Interviewer: The target is glutathione peroxidase, or possibly one domain of it, with this sequence: MSLYNTQIKTIKGDTTTLGAYQGKVLLIVNVASKCGLTPQYAELEALYKAQAANGLEILGFPCNQFLGQEPGSEDEIQQFCSLTYDVTFPLFSKLEVNGAGRHPLYQQLIAAQPLATANPGGQLKEKLGAKDLLPANDSDIMWNFEKFLVGKNGEVIARFAPDVSVTSELFQAALSKALA

The starting antibody Fv, numbered sequentially along each chain, is: VH: DVQLQESGPSLVKPSQTLSLTCSVTGDSKSSNFWSWIRKFPGNRLEYMGYVFYEGITLYNPSLKSRISITRDTSKNQYYLDLNSVTTEDTATYYCANGFFEYWGQGTLVTVSA VL: DIVLTQSPATLSVTPGNSVSLSCRASQSEFSYFHWYQQKSHESPRLLIKFVKHLESGIPSRFSGSGSGTDFTLSINSVETEDFGMYFCQQQDLFFATFGGGTKLEIK

Folding the sequences together gives this model.
């Protein structure tokens, strides 16, 4: 219930709350247009087209905190997502996911799921660590395209590292359970 | 419309420091980071590194501790220092935004005695 | 580290004919891929982004294709203004890597 009261701003600037999506399974993703993981937009859109009728909503939150990889305006981001990846799921205004300016949505998501499920055999965390780009706290958002899964009742049921693909067995098992 | 212009010496002696300035104009938005790239006489491009808005830098490991990229956001200028140059550092040097959408005109720097 | 291998190094073509330029990446994970054009005495210019998406103002005779580690730039009916250098570029999480270039020249 408190998660649904969280104010968010659509990419067009309209204020709403997460409650606009009450009753759906929510996949919440911090996104970027100029990241090595940006090609994940294609699998997110394919997932949305496959599962929206079954009660999935994907909510994309642009974030510029990871090496400045989302530098554009909201209009530029919207144009990129539509023209390059044919994104049809909702996008929101840029927000911060880490640090003192962490948006209340991410404060609640992180409090509910302090640690992300790692990608088995994944190399992202090692690569970031080698460049001293890991966040200070293990509970912080690690990088672009970290994922939270919210159940139909508003409970934050899972969190996945950025390199966990939505096509993976790991993610798909969690999603199927949430949609059931 | 963003415009970038490199400036600095065209001739540097071996063992000295190569210092270049990138001046950025026409950018009414905060740019998050700026890059330096060089083109060797054989047409090979080498990405040298960048400085990010918050002062974070990432450098090509091949340049190790010889490179420093800094900024003066009040002047909208970005700087390259390359220490201990040799004749192998002779190249055309470009500044660009970090995503290589906007490039300067380039400046040829020759390293010779 | 990523290595980009472009072939051929030089491609001679009569205007009006079509050509393809190849670029092979040593890896594809956590990366995206672009093509650049550089004419004589000019700076590089972004031509194609994300494998296949033409930059604004680039003629439709240019196209890109490929996936994984193998990428192709195609020019349908080469025009005289197309001669110059073509570079592939891959951006990983941290760094750009450029290919060695293909020189497109008049036959």
């Amino acid at each position: 219930m408190s998660l649904y009261n969280t104010q968010i701003k659509t990419i067009k600037g309209d204020t709403t709350t997460l409650g606009a999506y009450q009753g759906k399974v929510l996949l919440i993703v911090n996104v970027a247009s100029k990241c090595g993981l940006t090609p994940q937009y294609a699998e997110l859109e394919a997932l949305y087209k496959a599962q929206a009728a079954n009660g999935l909503e994907i909510l994309g939150f642009p974030c510029n905190q990871f090496l400045g990889q989302e530098p554009g305006s909201e209009d530029e981001i919207q144009q990129f997502c539509s023209l390059t990846y044919d994104v049809t799921f909702p996008l929101f205004s840029k927000l911060e996911v880490n640090g003192a300016g962490r948006h209340p949505l991410y404060q609640q998501l992180i409090a509910a799921q302090p640690l992300a499920t790692a990608n088995p055999g994944g190399q992202l965390k090692e690569k970031l660590g080698a460049k001293d780009l890991l966040p200070a706290n293990d509970s912080d958002i690690m990088w672009n395209f970290e994922k939270f899964l919210v159940g139909k009742n508003g409970e934050v049921i899972a969190r996945f590292a950025p390199d966990v693909s939505v096509t993976s067995e790991l993610f798909q098992a969690a999603l199927s359970k949430a949609l059931a | 419309d963003v415009q970038l212009q490199e400036s600095g010496p065209s001739l540097v002696k071996p063992s000295q420091t190569l210092s270049l300035t990138c001046s950025v104009t026409g950018d009414s938005k905060s740019s998050n980071f700026w890059s330096w790239i060089r083109k060797f006489p054989g047409n090979r491009l080498e990405y040298m590194g960048y400085v990010f808005y918050e002062g974070i830098t990432l450098y090509n490991p091949s340049l190790k501790s010889r490179i420093s990229i800094t900024r003066d956001t009040s002047k909208n200028q970005y700087y390259l220092d390359l220490n201990s140059v040799t004749t192998e550092d002779t190249a055309t040097y470009y500044c660009a935004n970090g995503f290589f959408e906007y490039w300067g005109q380039g400046t040829l720097v020759t390293v010779s005695a | 580290d990523i290595v980009l291998t472009q072939s051929p190094a030089t491609l001679s073509v009569t205007p009006g004919n079509s050509v393809s330029l190849s670029c092979r990446a040593s890896q594809s994970e956590f990366s995206y891929f672009h093509w650049y054009q550089q004419k004589s005495h000019e700076s590089p210019r972004l031509l194609i982004k994300f494998v296949k998406h033409l930059e604004s103002g680039i003629p439709s005779r240019f196209s890109g294709s490929g996936s994984g580690t193998d990428f192709t730039l195609s020019i349908n009916s080469v025009e005289t203004e197309d001669f110059g250098m073509y570079f592939c570029q891959q951006q990983d999480l941290f760094f750009a890597t450029f290919g060695g270039g293909t020189k497109l020249e008049i036959k």

Designer: Every structure and every change in binding here is a computational prediction, and none is confirmed by measurement.

Interviewer: The first round takes light-chain Ser31 to Glu, in CDR-L1. The serine makes a backbone-to-backbone hydrogen bond with target Gly36. What's the binding verdict?

Designer: Unfavorable: much weaker predicted binding, with no reliable pose. Glutamate has the same backbone atoms, but its longer, charged side chain may not fit where the two chains run so close.

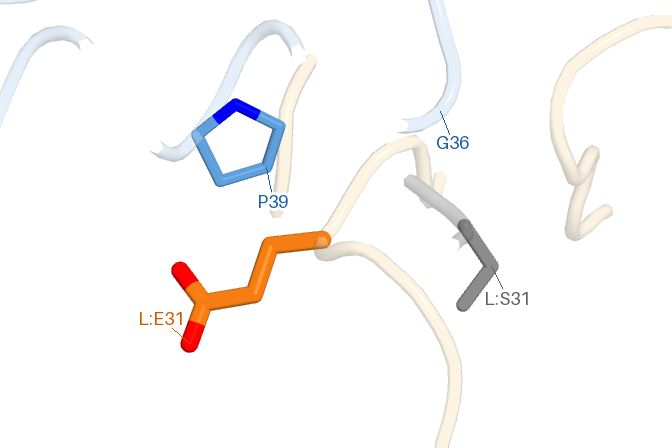
Light-chain Ser31 to Glu, laid onto the earlier pose near target Gly36 and Pro39, with the old side chain gray, the new one orange and target residues blue. Only one of the repeated predictions is pictured each time, with dashes for its possible hydrogen bonds; some don't hold up in repeat predictions, and the text doesn't count them.

Interviewer: Light-chain Glu29, in the same loop, only grazes target Gln123. True or false: relative to the incumbent, still the starting design, Glu29 to Tyr would favor binding.

Designer: False; it is predicted to disfavor binding heavily. The complex no longer has a trustworthy pose, and so faint an original contact doesn't explain why.

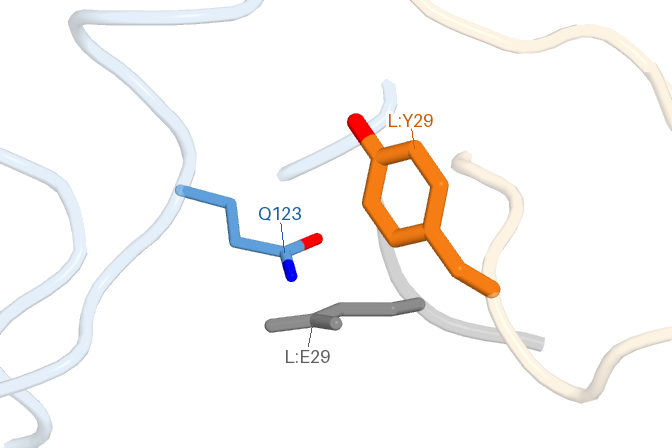
Light-chain Glu29 to Tyr, laid onto the earlier pose beside target Gln123.

Interviewer: Light-chain Tyr32, also in CDR-L1, rests against target Lys34 and Cys35. Hypothetically, would Tyr32 to Asp make binding worse or better?

Designer: Far worse, by prediction, and the binder's placement becomes uncertain. Aspartate could in principle pair with a lysine, but the ring's broad packing surface probably matters more here.

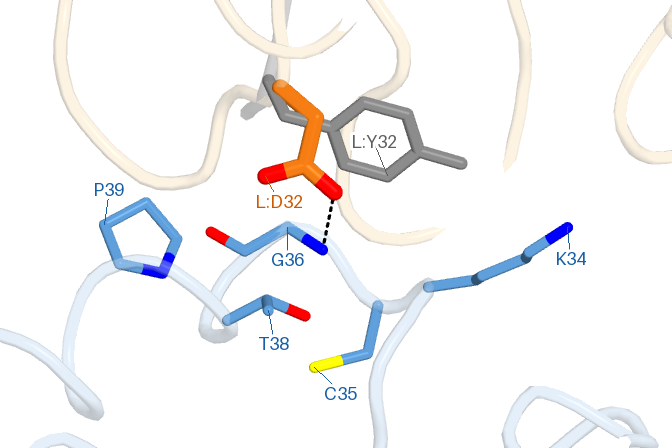
Light-chain Tyr32 to Asp, with target Lys34, Cys35, Gly36, Thr38 and Pro39.

Interviewer: In CDR-H1, heavy-chain Asn32 hydrogen-bonds to target Asn64 and lies against Gly68. Is Asn32 to Thr likely to strengthen binding?

Designer: No, the prediction is that it weakens it. Threonine gives up the Asn64 bond and makes one to the backbone of Gly68. Its branched side chain may sit awkwardly against this target loop.

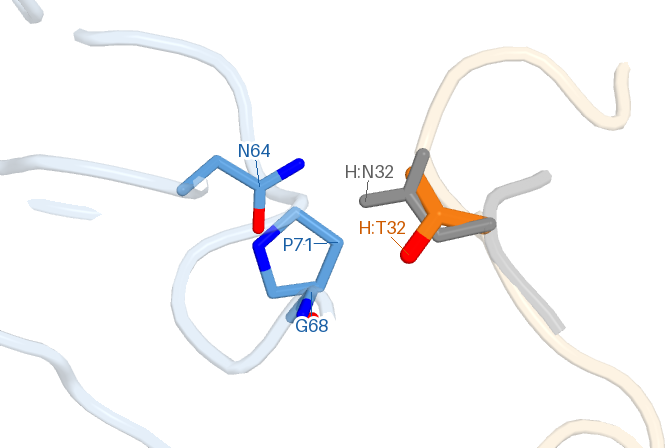
Heavy-chain Asn32 to Thr, with target Asn64, Gly68 and Pro71.

Interviewer: Light-chain Leu93, in CDR-L3, packs against target Leu124 and Lys127 and makes a backbone hydrogen bond to Gln69. What's the verdict on Leu93 to Ala?

Designer: Unfavorable: binding is predicted to fall sharply, and no dependable pose emerges. Alanine can still offer its backbone, so the likely loss is leucine's hydrophobic reach toward that target helix.

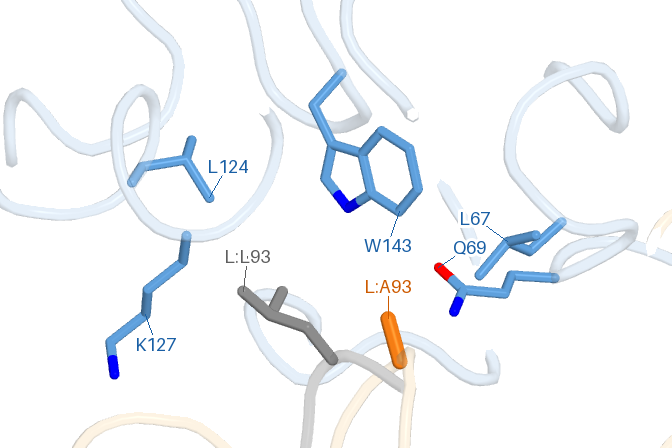
Light-chain Leu93 to Ala, laid onto the earlier pose among target Leu67, Gln69, Leu124, Lys127 and Trp143.

Interviewer: Heavy-chain Phe99, in CDR-H3, sits against target Lys34 and Pro71. True or false: Phe99 to Thr would favor binding.

Designer: False; the predicted loss is large, and the pose is left in doubt. An aromatic face suits proline's ring and the hydrocarbon stretch of lysine, and threonine probably cannot replace it.

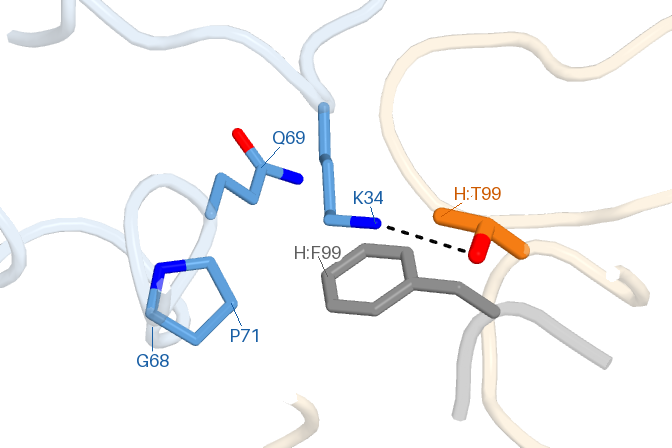
Heavy-chain Phe99 to Thr, with target Lys34, Gly68, Gln69 and Pro71.

Interviewer: Light-chain Phe50, in CDR-L2, packs against Phe80 and Thr84 on a target helix. Would Phe50 to Tyr make binding worse or better?

Designer: Worse, in the prediction. Tyrosine keeps that packing and adds a hydrogen bond to the backbone of target Ser33. Light-chain Tyr32 also gains one to the backbone of target Lys34, while heavy-chain Leu58 loses contact with target Leu67. Accommodating the hydroxyl may nudge the binder at a cost the new bonds don't repay.

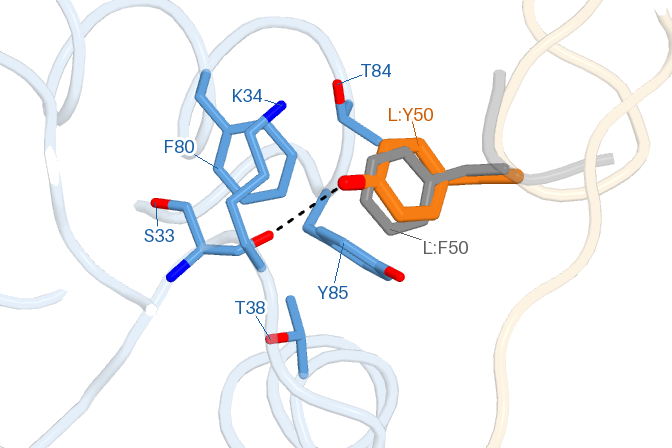
Light-chain Phe50 to Tyr, with target Ser33, Lys34, Thr38, Phe80, Thr84 and Tyr85.

Interviewer: Back to heavy-chain Phe99, against target Lys34 and Pro71. Is Phe99 to Arg likely to strengthen binding?

Designer: No, it is expected to weaken it greatly, with no credible pose. Arginine is large, but it would bring a positive charge near Lys34. Together with the threonine result, that suggests the site wants a nonpolar ring.

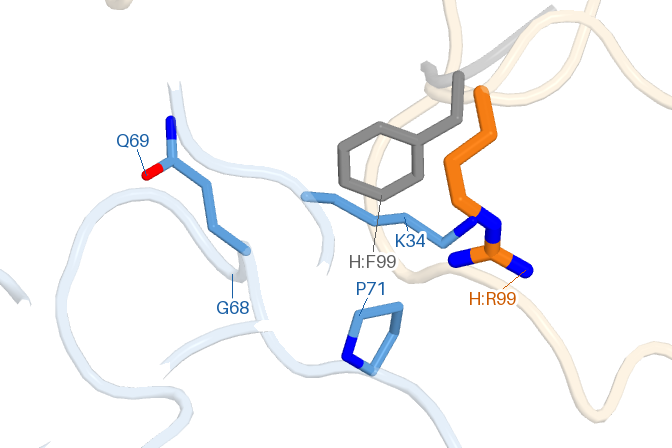
Heavy-chain Phe99 to Arg, laid onto the earlier pose with target Lys34, Gly68, Gln69 and Pro71.

Interviewer: Heavy-chain Asn32 again, with its bond to target Asn64 and its contact with Gly68. What's the verdict on Asn32 to Ser?

Designer: Indifferent: no real change in predicted binding, so the incumbent stays. Serine makes no lasting contact with the target, which suggests the Asn64 bond is dispensable. Threonine's penalty therefore more likely comes from its branched shape.

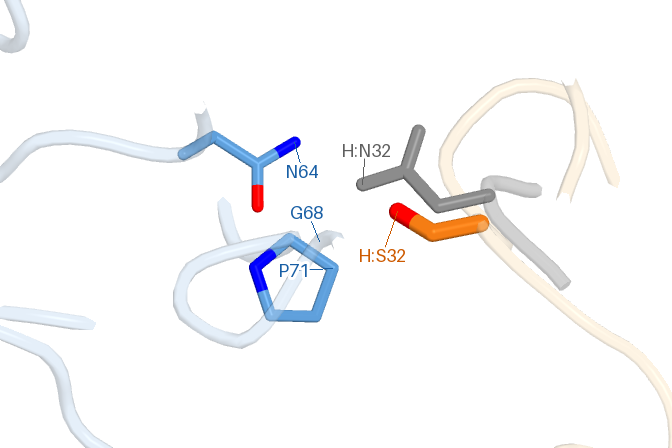
Heavy-chain Asn32 to Ser, with target Asn64, Gly68 and Pro71.

Interviewer: Its neighbor, heavy-chain Phe33, just brushes target Leu67 and Gly68. True or false: Phe33 to Pro would favor binding.

Designer: True, as predicted, and this variant becomes the incumbent. Proline only skims Gly68, so contacts don't account for the gain. Its constrained backbone may help hold CDR-H1 in a useful shape.

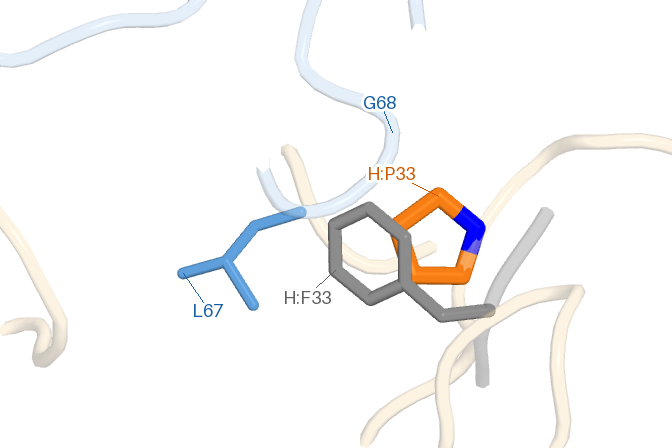
Heavy-chain Phe33 to Pro, with target Leu67 and Gly68.

Interviewer: In that incumbent, light-chain Phe30 of CDR-L1 packs against target Leu37, Leu124, Lys127 and Asp163. Would Phe30 to Tyr make binding worse or better?

Designer: Better, by prediction, and it is carried forward with heavy-chain Pro33. Tyrosine keeps the packing, extends it to target Gln123, and hydrogen-bonds to Asp163 and the backbones of Gln123 and Leu124. The site seems to offer nonpolar walls for the ring and polar partners for the hydroxyl.

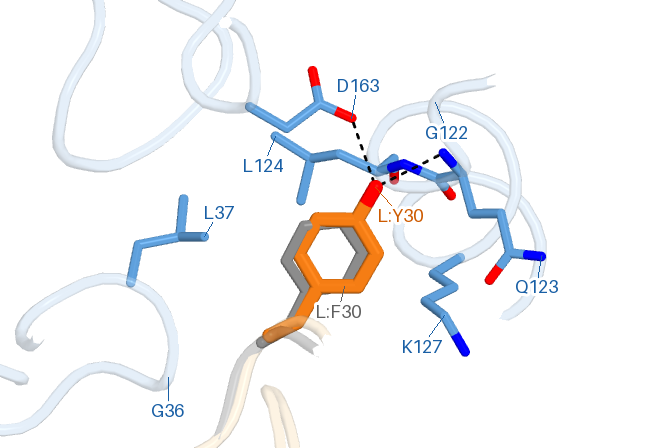
Light-chain Phe30 to Tyr, with target Gly36, Leu37, Gly122, Gln123, Leu124, Lys127 and Asp163.

Interviewer: Next door, light-chain Ser31 still has its backbone bond to target Gly36. Is Ser31 to Gly likely to strengthen binding?

Designer: No, it is predicted to weaken it severely. The bond goes, and glycine hardly touches target Gly36 and Pro39. Light-chain Tyr30 also loses its packing against target Gln123 and Lys127 and its bond to the Gln123 backbone. Glycine may leave the loop too flexible, whereas glutamate may have crowded it.

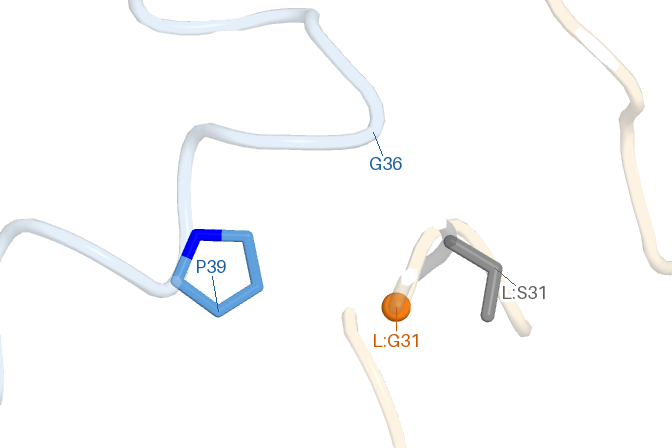
Light-chain Ser31 to Gly, with target Gly36 and Pro39.

Interviewer: Light-chain Tyr30 has that network with target Leu37, Gln123, Leu124, Lys127 and Asp163. What's the verdict on Tyr30 to Val?

Designer: Unfavorable: far weaker predicted binding. Valine has no consistent target contact, and the binder shifts. Light-chain Ser31 trades its backbone-to-backbone bond for another bond to the backbone of target Gly36. Light-chain Tyr32 slides from target Lys34 to Gly36, and light-chain Phe50 leaves target Thr84 for Pro39. A ring at position 30 probably anchors the pose, and valine seems too short to do so.

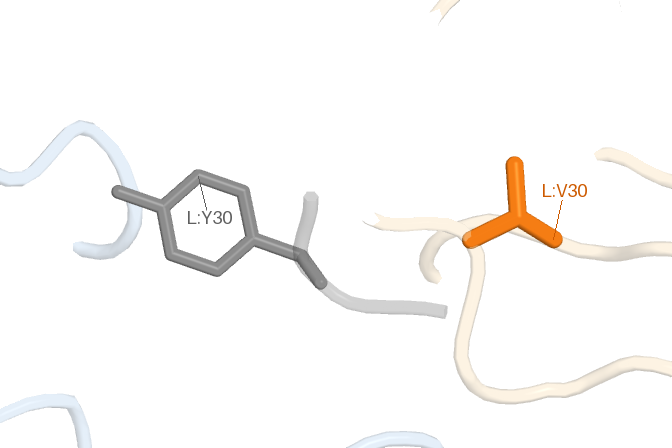
Light-chain Tyr30 to Val, with the old binder laid onto the new pose and no target residue near enough to draw.

Interviewer: Heavy-chain Lys29, in CDR-H1, forms a salt bridge with target Glu76. True or false: Lys29 to Ser would favor binding.

Designer: True, according to the prediction, and it joins the incumbent. Serine itself keeps no regular contact with the target. However, heavy-chain Ser31 gains a backbone hydrogen bond to target Asn64, and heavy-chain Tyr50 now packs against target Leu67 and bonds to its backbone. Releasing the salt bridge may let the heavy chain settle more snugly on that loop.

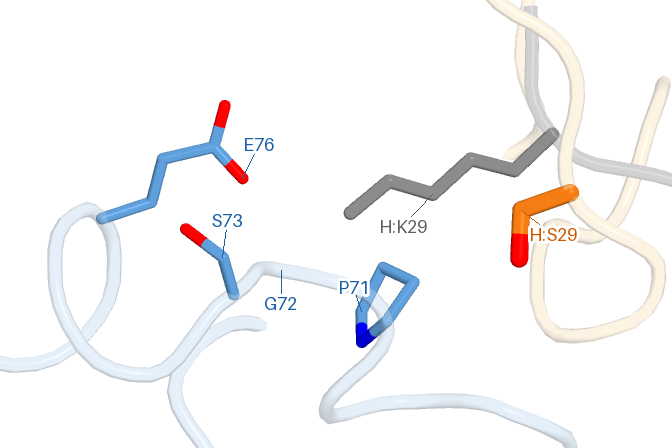
Heavy-chain Lys29 to Ser, with target Pro71, Gly72, Ser73 and Glu76.

Interviewer: Light-chain Phe95, in CDR-L3, leans on target Lys131. Would Phe95 to Leu make binding worse or better?

Designer: Much worse, in the prediction. Leucine makes no sustained target contact, and heavy-chain Phe52 loses its packing against target Asn64. The ring may both reach the lysine and support the neighboring loops, which a smaller aliphatic side chain may not manage.

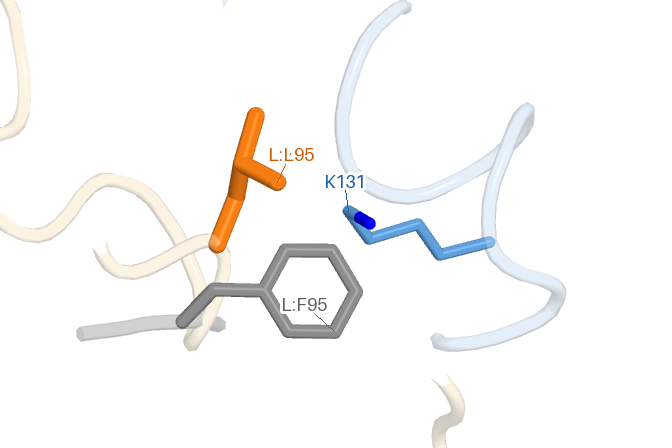
Light-chain Phe95 to Leu, with target Lys131.

Interviewer: Which design comes out best overall?

Designer: The one carrying heavy-chain Phe33 to Pro, light-chain Phe30 to Tyr and heavy-chain Lys29 to Ser. It is predicted to bind far better than the start, with a confidently modelled interface. Its sequence is: VH: DVQLQESGPSLVKPSQTLSLTCSVTGDSSSSNPWSWIRKFPGNRLEYMGYVFYEGITLYNPSLKSRISITRDTSKNQYYLDLNSVTTEDTATYYCANGFFEYWGQGTLVTVSA VL: DIVLTQSPATLSVTPGNSVSLSCRASQSEYSYFHWYQQKSHESPRLLIKFVKHLESGIPSRFSGSGSGTDFTLSINSVETEDFGMYFCQQQDLFFATFGGGTKLEIK

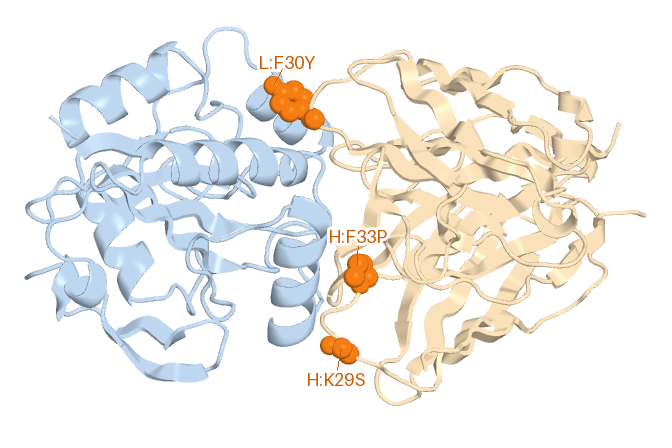
The whole final complex, with the target pale blue, the binder pale orange and the side chains that differ from the start as orange spheres.

Interviewer: What does this target want from a binder?

Designer: The predictions favor aromatic and hydrophobic packing, with well-placed hydrogen bonds. In the light chain, they favor tyrosine at 30, reaching target Leu37, Gln123 and Asp163, serine at 31 against target Gly36, and tyrosine at 32 over target Lys34 and Cys35. They also favor light-chain Phe50 against target Phe80 and Thr84, Leu93 against target Leu124 and Lys127, and Phe95 against target Lys131.

In the heavy chain, they favor phenylalanine at 99 against target Lys34 and Pro71, serine at 29, proline at 33, and asparagine or serine over threonine at 32. Heavy-chain Tyr50, Phe52 and Leu58 cover target Leu67, heavy-chain Glu101 pairs with target Lys34, and light-chain His53 and Phe94 meet target helices, though none of these is tested by substitution.

The predictions argue against shrinking the tested packing residues, replacing rings with charges, putting glycine or glutamate at light-chain 31, or swapping light-chain Glu29 for tyrosine. They also caution against judging a substitution by its polar bonds alone: an added hydroxyl helps at light-chain 30 but hurts at light-chain 50, and heavy-chain 29 does better as a serine with no salt bridge.